Q: A phenylalanine sits in a loop of this site, between a helix and a strand both rich in nonpolar side chains. The target is late endosomal/lysosomal adaptor and MAPK and MTOR activator 4, from Endopterygota, and the binder is a nanobody.

Target sequence: MLDLDKIENSTGYLVLNEEGAVLSSHGDLQNDEKTANIVFGLVSLVDTVDPAVFPKHGCQKIAIVFDEFSYTICQSNKKIYVVKRWTNGNGGDLIDIGS

Starting nanobody: EVQLVESGGGLVQPGGSLRLSCAASGRTIGGFLLAWYRQAPGKGRELVAGINPGGSTYYADSVKGRFTISRDNAKNTLYLQMNSLRPEDTAVYYCAAWRVSPDPPRDEIILRLLYWGQGTLVTVSS

Structure prediction before any mutation:
Amino acid sequence: MLDLDKIENSTGYLVLNEEGAVLSSHGDLQNDEKTANIVFGLVSLVDTVDPAVFPKHGCQKIAIVFDEFSYTICQSNKKIYVVKRWTNGNGGDLIDIGS
Amino acid sequence: EVQLVESGGGLVQPGGSLRLSCAASGRTIGGFLLAWYRQAPGKGRELVAGINPGGSTYYADSVKGRFTISRDNAKNTLYLQMNSLRPEDTAVYYCAAWRVSPDPPRDEIILRLLYWGQGTLVTVSS
Repeated sequence: MLDLDKIENSTGYLVLNEEGAVLSSHGDLQNDEKTANIVFGLVSLVDTVDPAVFPKHGCQKIAIVFDEFSYTICQSNKKIYVVKRWTNGNGGDLIDIGS
Repeated sequence: EVQLVESGGGLVQPGGSLRLSCAASGRTIGGFLLAWYRQAPGKGRELVAGINPGGSTYYADSVKGRFTISRDNAKNTLYLQMNSLRPEDTAVYYCAAWRVSPDPPRDEIILRLLYWGQGTLVTVSS
């Protein structure tokens, strides 16, 4: 299953229920309901973008990438796991977006 | 460099209509996932509508049947047609563009934000 300890460069996480409510939070995302709302909305939009590409057999992984950080999202066991990470390895390619 | 400029906001009476525009420059937007978000005073930002490169759309339950998202790739512009407006639709509306890429080695879908605009204000009141 999802192992939050395997996610390197993590600065925080959220666990949401299937309605988007925050069940648990840590680090940079401690009690961050605004981020939870934005992420939940994007996850909902991605779920309708290409349903043929997203098989529902297990954890569906989505990465949402901003200028200097990203969220890794996995849905499993009626929960949404959101991990915030710095985008350190790919920072050079962000010149077009946030240089 | 991609820039997105929202326009078309304003004051309108309940039951009225507005059409928001999001004009893109710098590169074509035909291959991107496009979305409208809104933020009412004192509330969190919420997804209103989205459209993928293939034309499939998503609407929040609160606007379904009243709002229509569309795009014109020749004009490089995203639209939101808002009909039957209600006071609770009052908000700043934001346009966003995302590149959607599959990542087969990690079995992961990557959404990369290209731009998150400054917004356009819609006020619905009598």

How do they meet?

A: Numbering sequentially along each chain, without an antibody scheme, that phenylalanine is target F54. The binder's CDR3 touches it and pairs backbones with the target strand at K61, A63 and V65. CDR1 and CDR2 lie around target helix residue L45. All structures and binding effects here are computed, and would take experiments to confirm.

Q: What does the first round, S101T/I110T in CDR3, do?

A: Predicted affinity is about unchanged, so the starting design remains the current lead. Binder position 101 has no lasting target contact either way. Binder I110 only grazes target A63 and V65, and threonine settles against A63 without evident benefit.

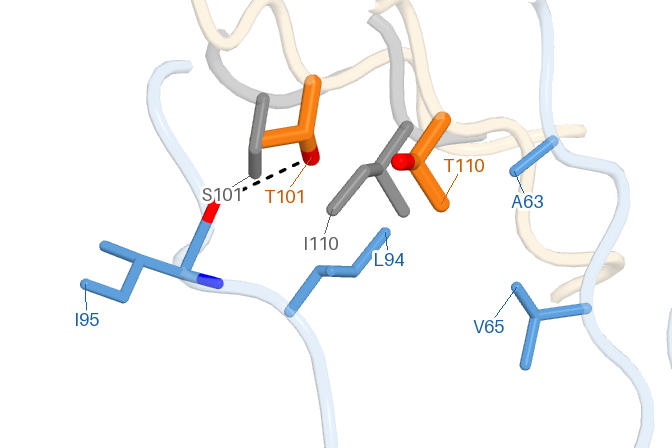
S101T/I110T with target A63, V65, L94 and I95; old side chains are gray, new ones orange and target residues blue. In every panel, a dashed line is a polar contact in that particular model; the description keeps to bonds found in a majority of the models.

Q: And L111T/L113I?

A: The calculation strongly disfavors it. Both binder leucines hydrogen-bond to the target strand through their backbones, with L111 against target V46 and I64, and L113 against F66. The variant cannot be placed reliably, so lost nonpolar contact is only a possible cause.

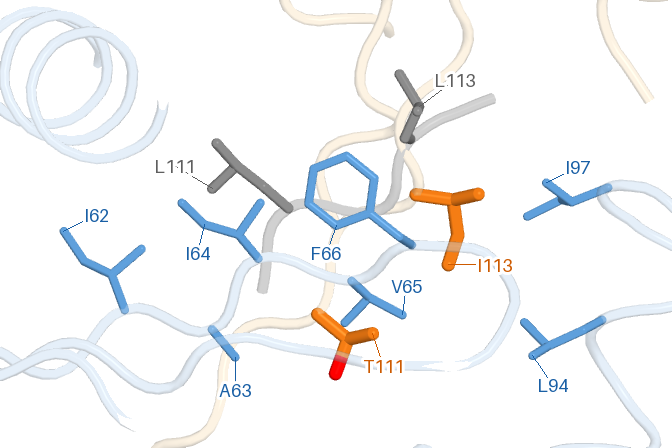
L111T/L113I laid onto the earlier pose, beside target I62 through F66.

Q: What about I109F/R112I?

A: Predicted affinity falls. Binder I109 rests against target V53 and F54, and R112 against V65 and I97. Phenylalanine may be too bulky there, but no dependable pose shows which substitution is responsible.

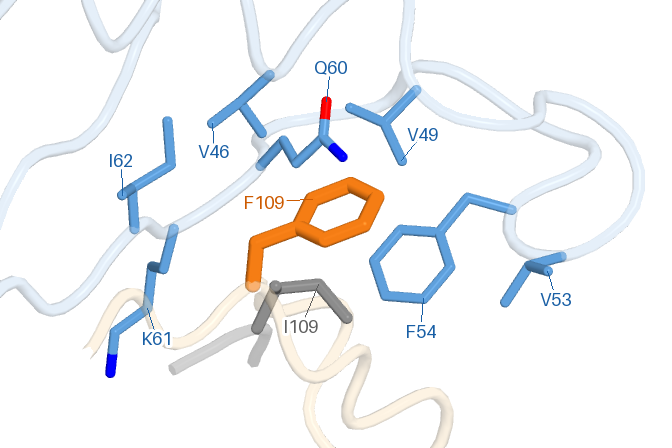
I109F among target V46, V49, V53 and F54.

Q: How do two aromatics, L111F/R112W, fare?

A: They are expected to reduce affinity. The rings may not fit where binder L111 meets target V46 and I64 and R112 meets V65, though the variant's placement is again uncertain.

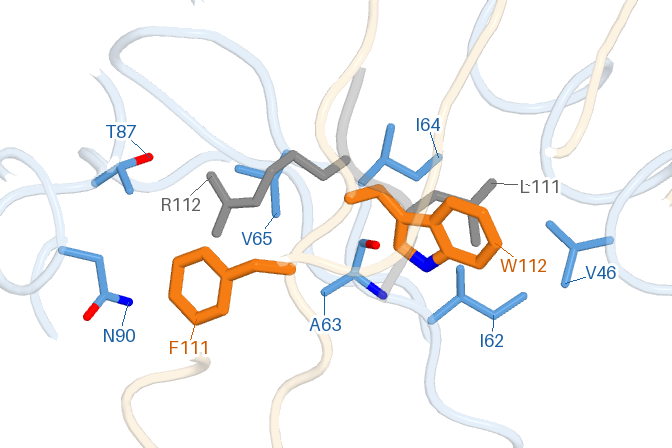
L111F/R112W laid onto the earlier pose, with target V46, I64 and V65.

Q: What happens with L33G/N52S, in CDR1 and CDR2?

A: This variant is less likely to bind, by the model. Glycine gives up the contact with target L45, and serine only brushes V49, where asparagine rests. Binder W98 trades target I64 and F66 for L45 and V49, perhaps filling the vacated space.

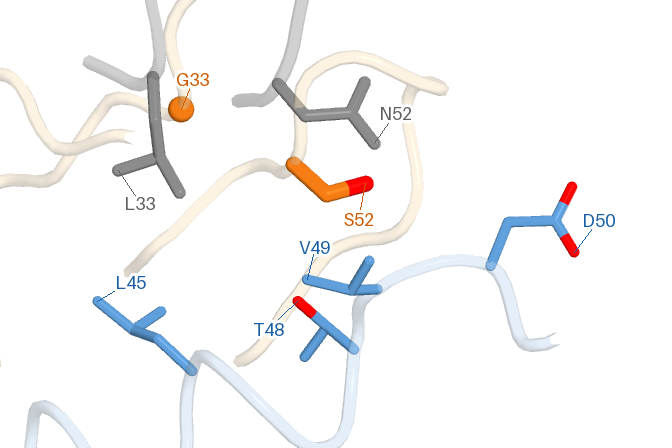
L33G/N52S near target L45, T48, V49 and D50.

Q: And D107Q/E108L, back in CDR3?

A: Predicted affinity rises, making this the current lead. Binder Q107 forms a backbone hydrogen bond with target K61, which aspartate hardly reaches. Binder L108 keeps target K61 and I62 and exchanges A63 for L94, which binder I110 now meets too. Longer strand pairing and added nonpolar contact could both contribute.

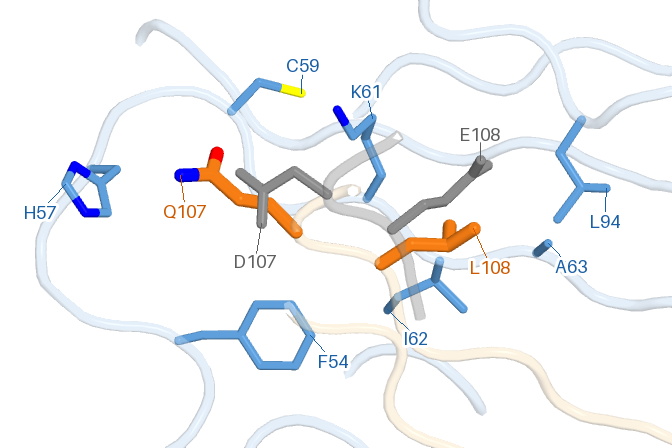
D107Q/E108L with target K61, I62, A63 and L94.

Q: What comes of G50Y/V100L?

A: The calculation shows no real preference, so neither is kept. In CDR2, tyrosine reaches target L42 and L45 and hydrogen-bonds to S44 and the L45 backbone, where glycine offers little. However, binder position 100 loses target V49, Y58 loses L45 and W98 loses F66, so gains and losses may cancel.

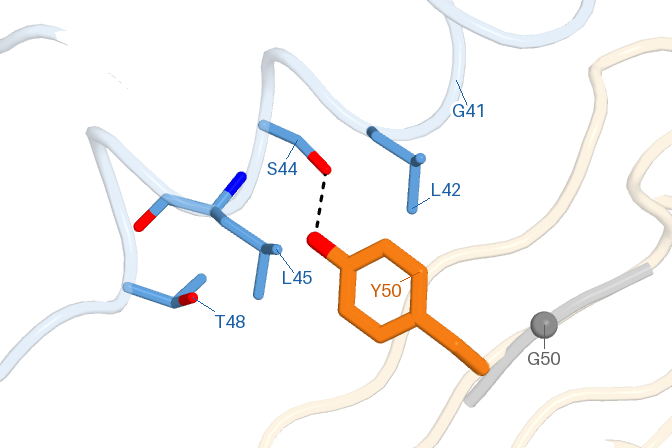
G50Y beside target G41, L42, S44, L45 and T48.

Q: And W98I/L111M?

A: Expected affinity holds level, and the current lead stays. Binder M111 preserves leucine's contacts and adds target I62, suggesting that a flexible nonpolar chain fits. Binder I98 touches target L42 instead of I64 and F66, and binder N52 loses a hydrogen bond to target T48.

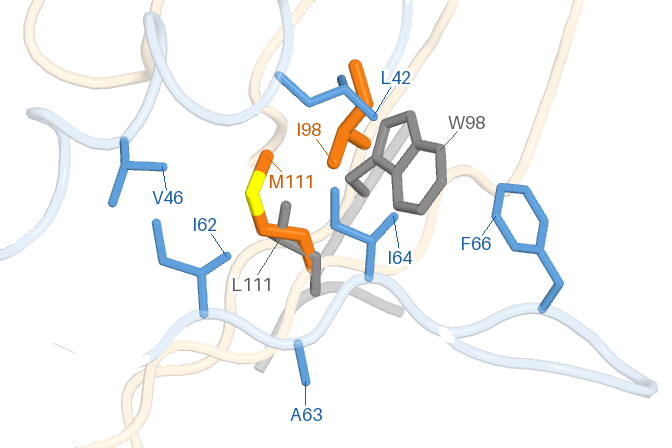
W98I/L111M with target L42, V46, I62, I64 and F66.

Q: What does L33I/L108V do?

A: It is favored by the calculation and becomes the current lead. Binder I33 still meets target L45, and V108 still meets K61, I62 and L94. These unchanged contacts do not explain the gain.

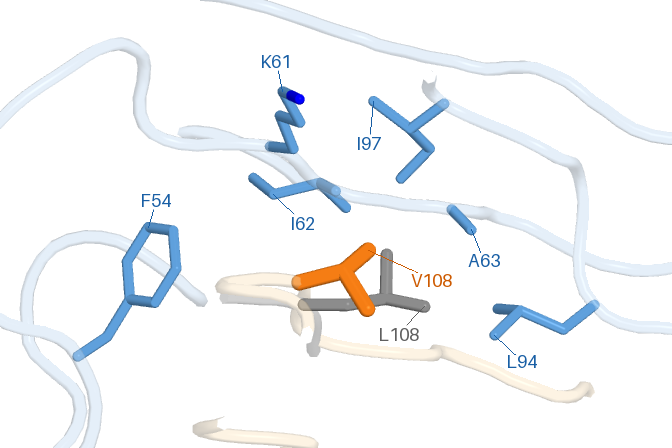
L108V near target K61, I62 and L94.

Q: How about P102Y/I109V?

A: Predicted affinity scarcely moves, so both are set aside. Binder position 102 moves its contact from target V53 to F54 and P55. Binder V109, smaller but still branched and nonpolar, retains target V46, F54 and the backbone bonds.

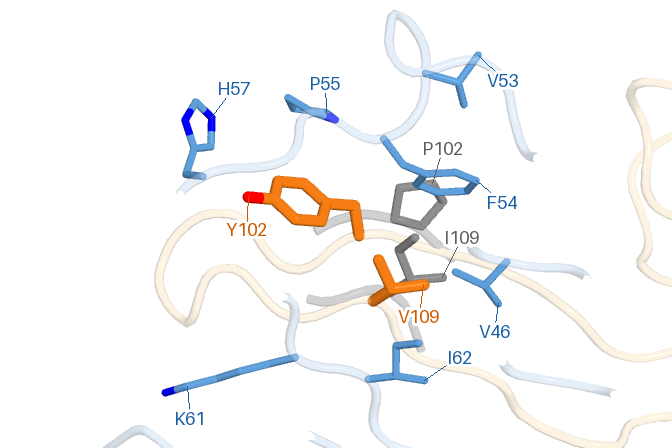
P102Y/I109V with target V46, V53, F54 and P55.

Q: And W98Y/V108E?

A: By the model, it is about as likely to bind, and the current lead stands. Binder Y98 keeps target L42 but loses I64. Binder E108 trades target I62 and L94 for A63 while staying beside K61, whose positive charge may help accommodate it.

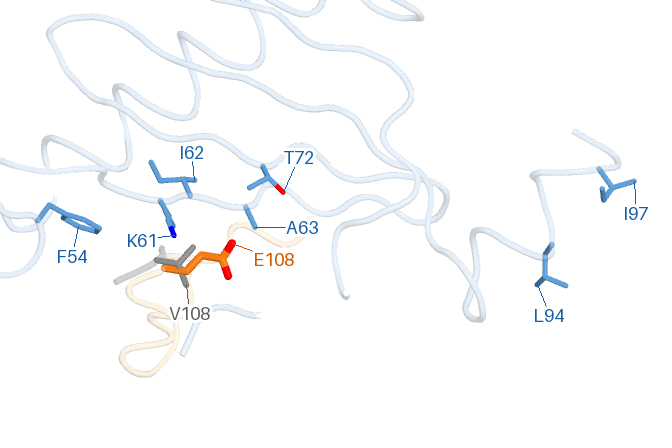
V108E beside target K61, I62, A63 and L94.

Q: What follows from V108D/I109S?

A: Predicted affinity falls sharply. Binder S109 keeps the backbone bonds but loses target V46 and F54, while D108 loses I62 and R112 loses V65. Since the previous round tolerates an acid at 108, the small polar serine is the likelier cause, though it is not isolated.

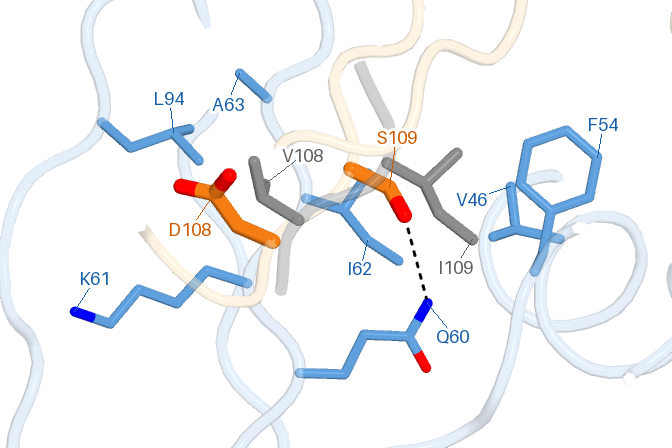
V108D/I109S with target V46, F54, K61 and I62.

Q: And V100I/V108L?

A: This pair is expected to enhance affinity greatly and becomes the current lead. Binder V100 has no stable contact in the preceding lead, whereas I100 reaches target V46 and F54. Binder L108 exchanges target I62 for A63. Elsewhere, binder P53 gains target V49, P102 gains H57, and S56 bonds to the T48 backbone. Fuller cover of the nonpolar patch plausibly helps, but the credit belongs to the pair.

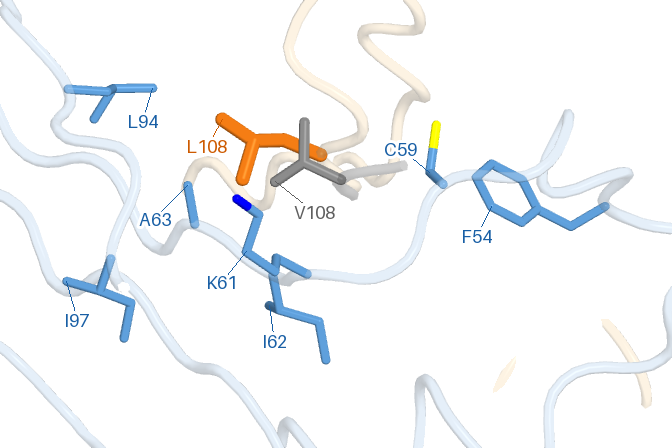
V108L among target K61, I62, A63 and L94.

Q: What does N52L/R112V give?

A: It is much less likely to bind, by the model. Binder N52 hydrogen-bonds to target T48 and the backbone of L45 and T48, which leucine's side chain cannot do. Binder V112 only skims target V65, where arginine lies against it. The pose shifts, and binder P53 and S56 lose their contacts.

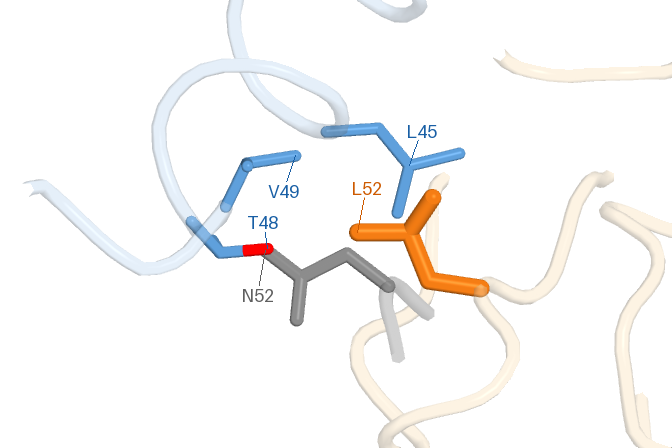
N52L beside target L45, T48 and V49.

Q: And I100F/I109E?

A: The calculation heavily disfavors it. Binder F100 keeps target V46 and F54 and adds V49. Binder E109 retains the backbone bonds but loses target K56 and C59, and the binder shifts. Holding a charge against nonpolar V46 and F54 is probably costly, though the larger ring may contribute.

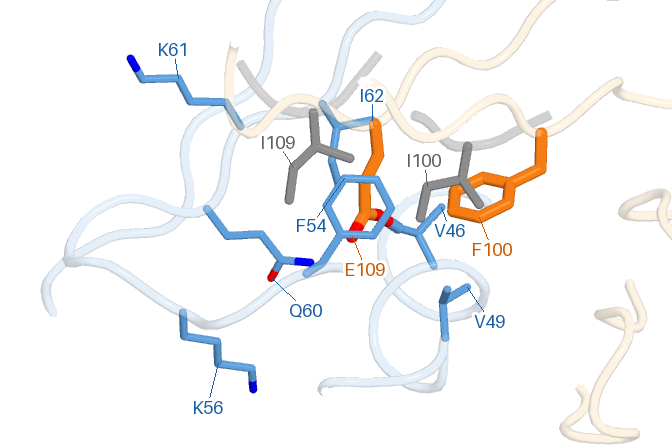
I100F/I109E with target V46, V49, F54 and K56.

Q: How does G54V/D103W fare?

A: Predicted affinity drops steeply. Binder G54 and D103 make only glancing contacts; valine does likewise, and tryptophan finds no steady partner. Yet binder P53 loses target V49, S56 loses T48 and I100 loses V46. CDR2 may need glycine's backbone freedom, an effect the direct contacts cannot establish.

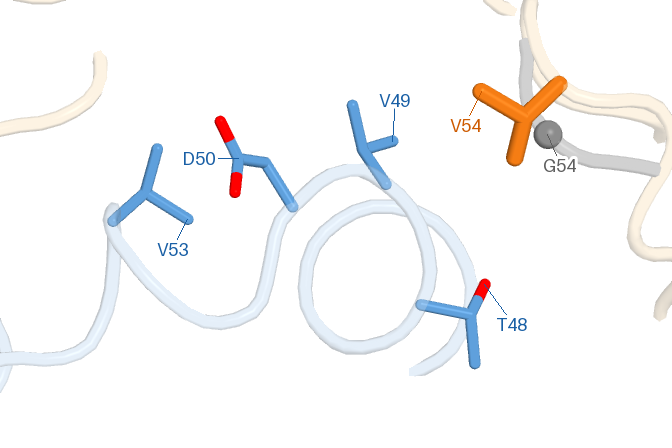
G54V near target T48, V49, D50 and V53.

Q: And Q107G/I109V?

A: It is expected to reduce affinity. Glycine loses binder Q107's backbone bonds to target Q60 and K61. Binder V109 keeps its strand bonds and target V46 but loses F54, K56 and C59, while binder I100 leaves V46 and F54. Valine is tolerated in an earlier lead, so a loop loosened by glycine is a plausible cause.

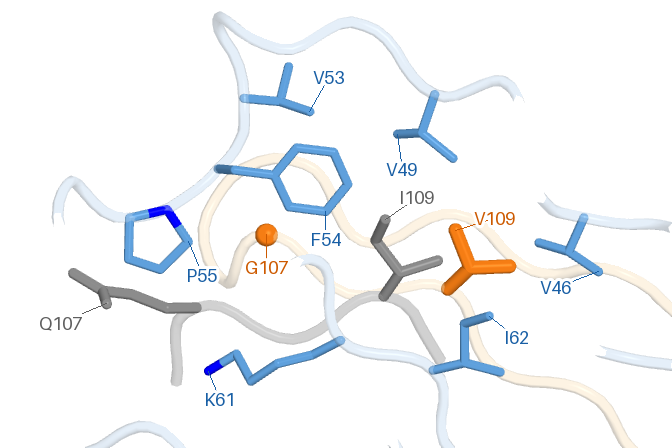
Q107G/I109V with target V46, F54, K61 and I62.

Q: Which design comes out best overall?

A: The one carrying L33I/V100I/D107Q/E108L, which the calculation favors far above the start, with a confidently predicted interface.

Final sequence: EVQLVESGGGLVQPGGSLRLSCAASGRTIGGFILAWYRQAPGKGRELVAGINPGGSTYYADSVKGRFTISRDNAKNTLYLQMNSLRPEDTAVYYCAAWRISPDPPRQLIILRLLYWGQGTLVTVSS

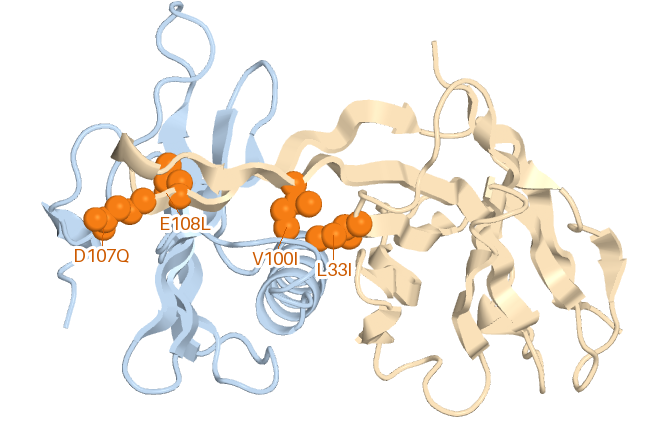
The final complex, with the target pale blue, the binder pale orange and side chains that differ from the start as orange spheres.

Q: So what does this target want from a binder?

A: The predictions favor a CDR3 whose backbone, at binder positions 107, 109 and 111, pairs with target Q60 through V65. They also favor aliphatic side chains alongside: binder I100 and I109 over target V46 and F54, and leucine or perhaps methionine at 111 against L42, V46 and I64. Binder position 108 is more permissive, with leucine in the best design.

Around the target helix, they favor an aliphatic residue at binder position 33 against target L45, and polar N52 and S56 bonding near T48, with binder G54 retained. They argue against serine or a charge at 109, aromatics at 109 or 111, threonine at 111, glycine at 107, and replacing N52 or R112. Each warning is an inference, since every substitution comes paired with another.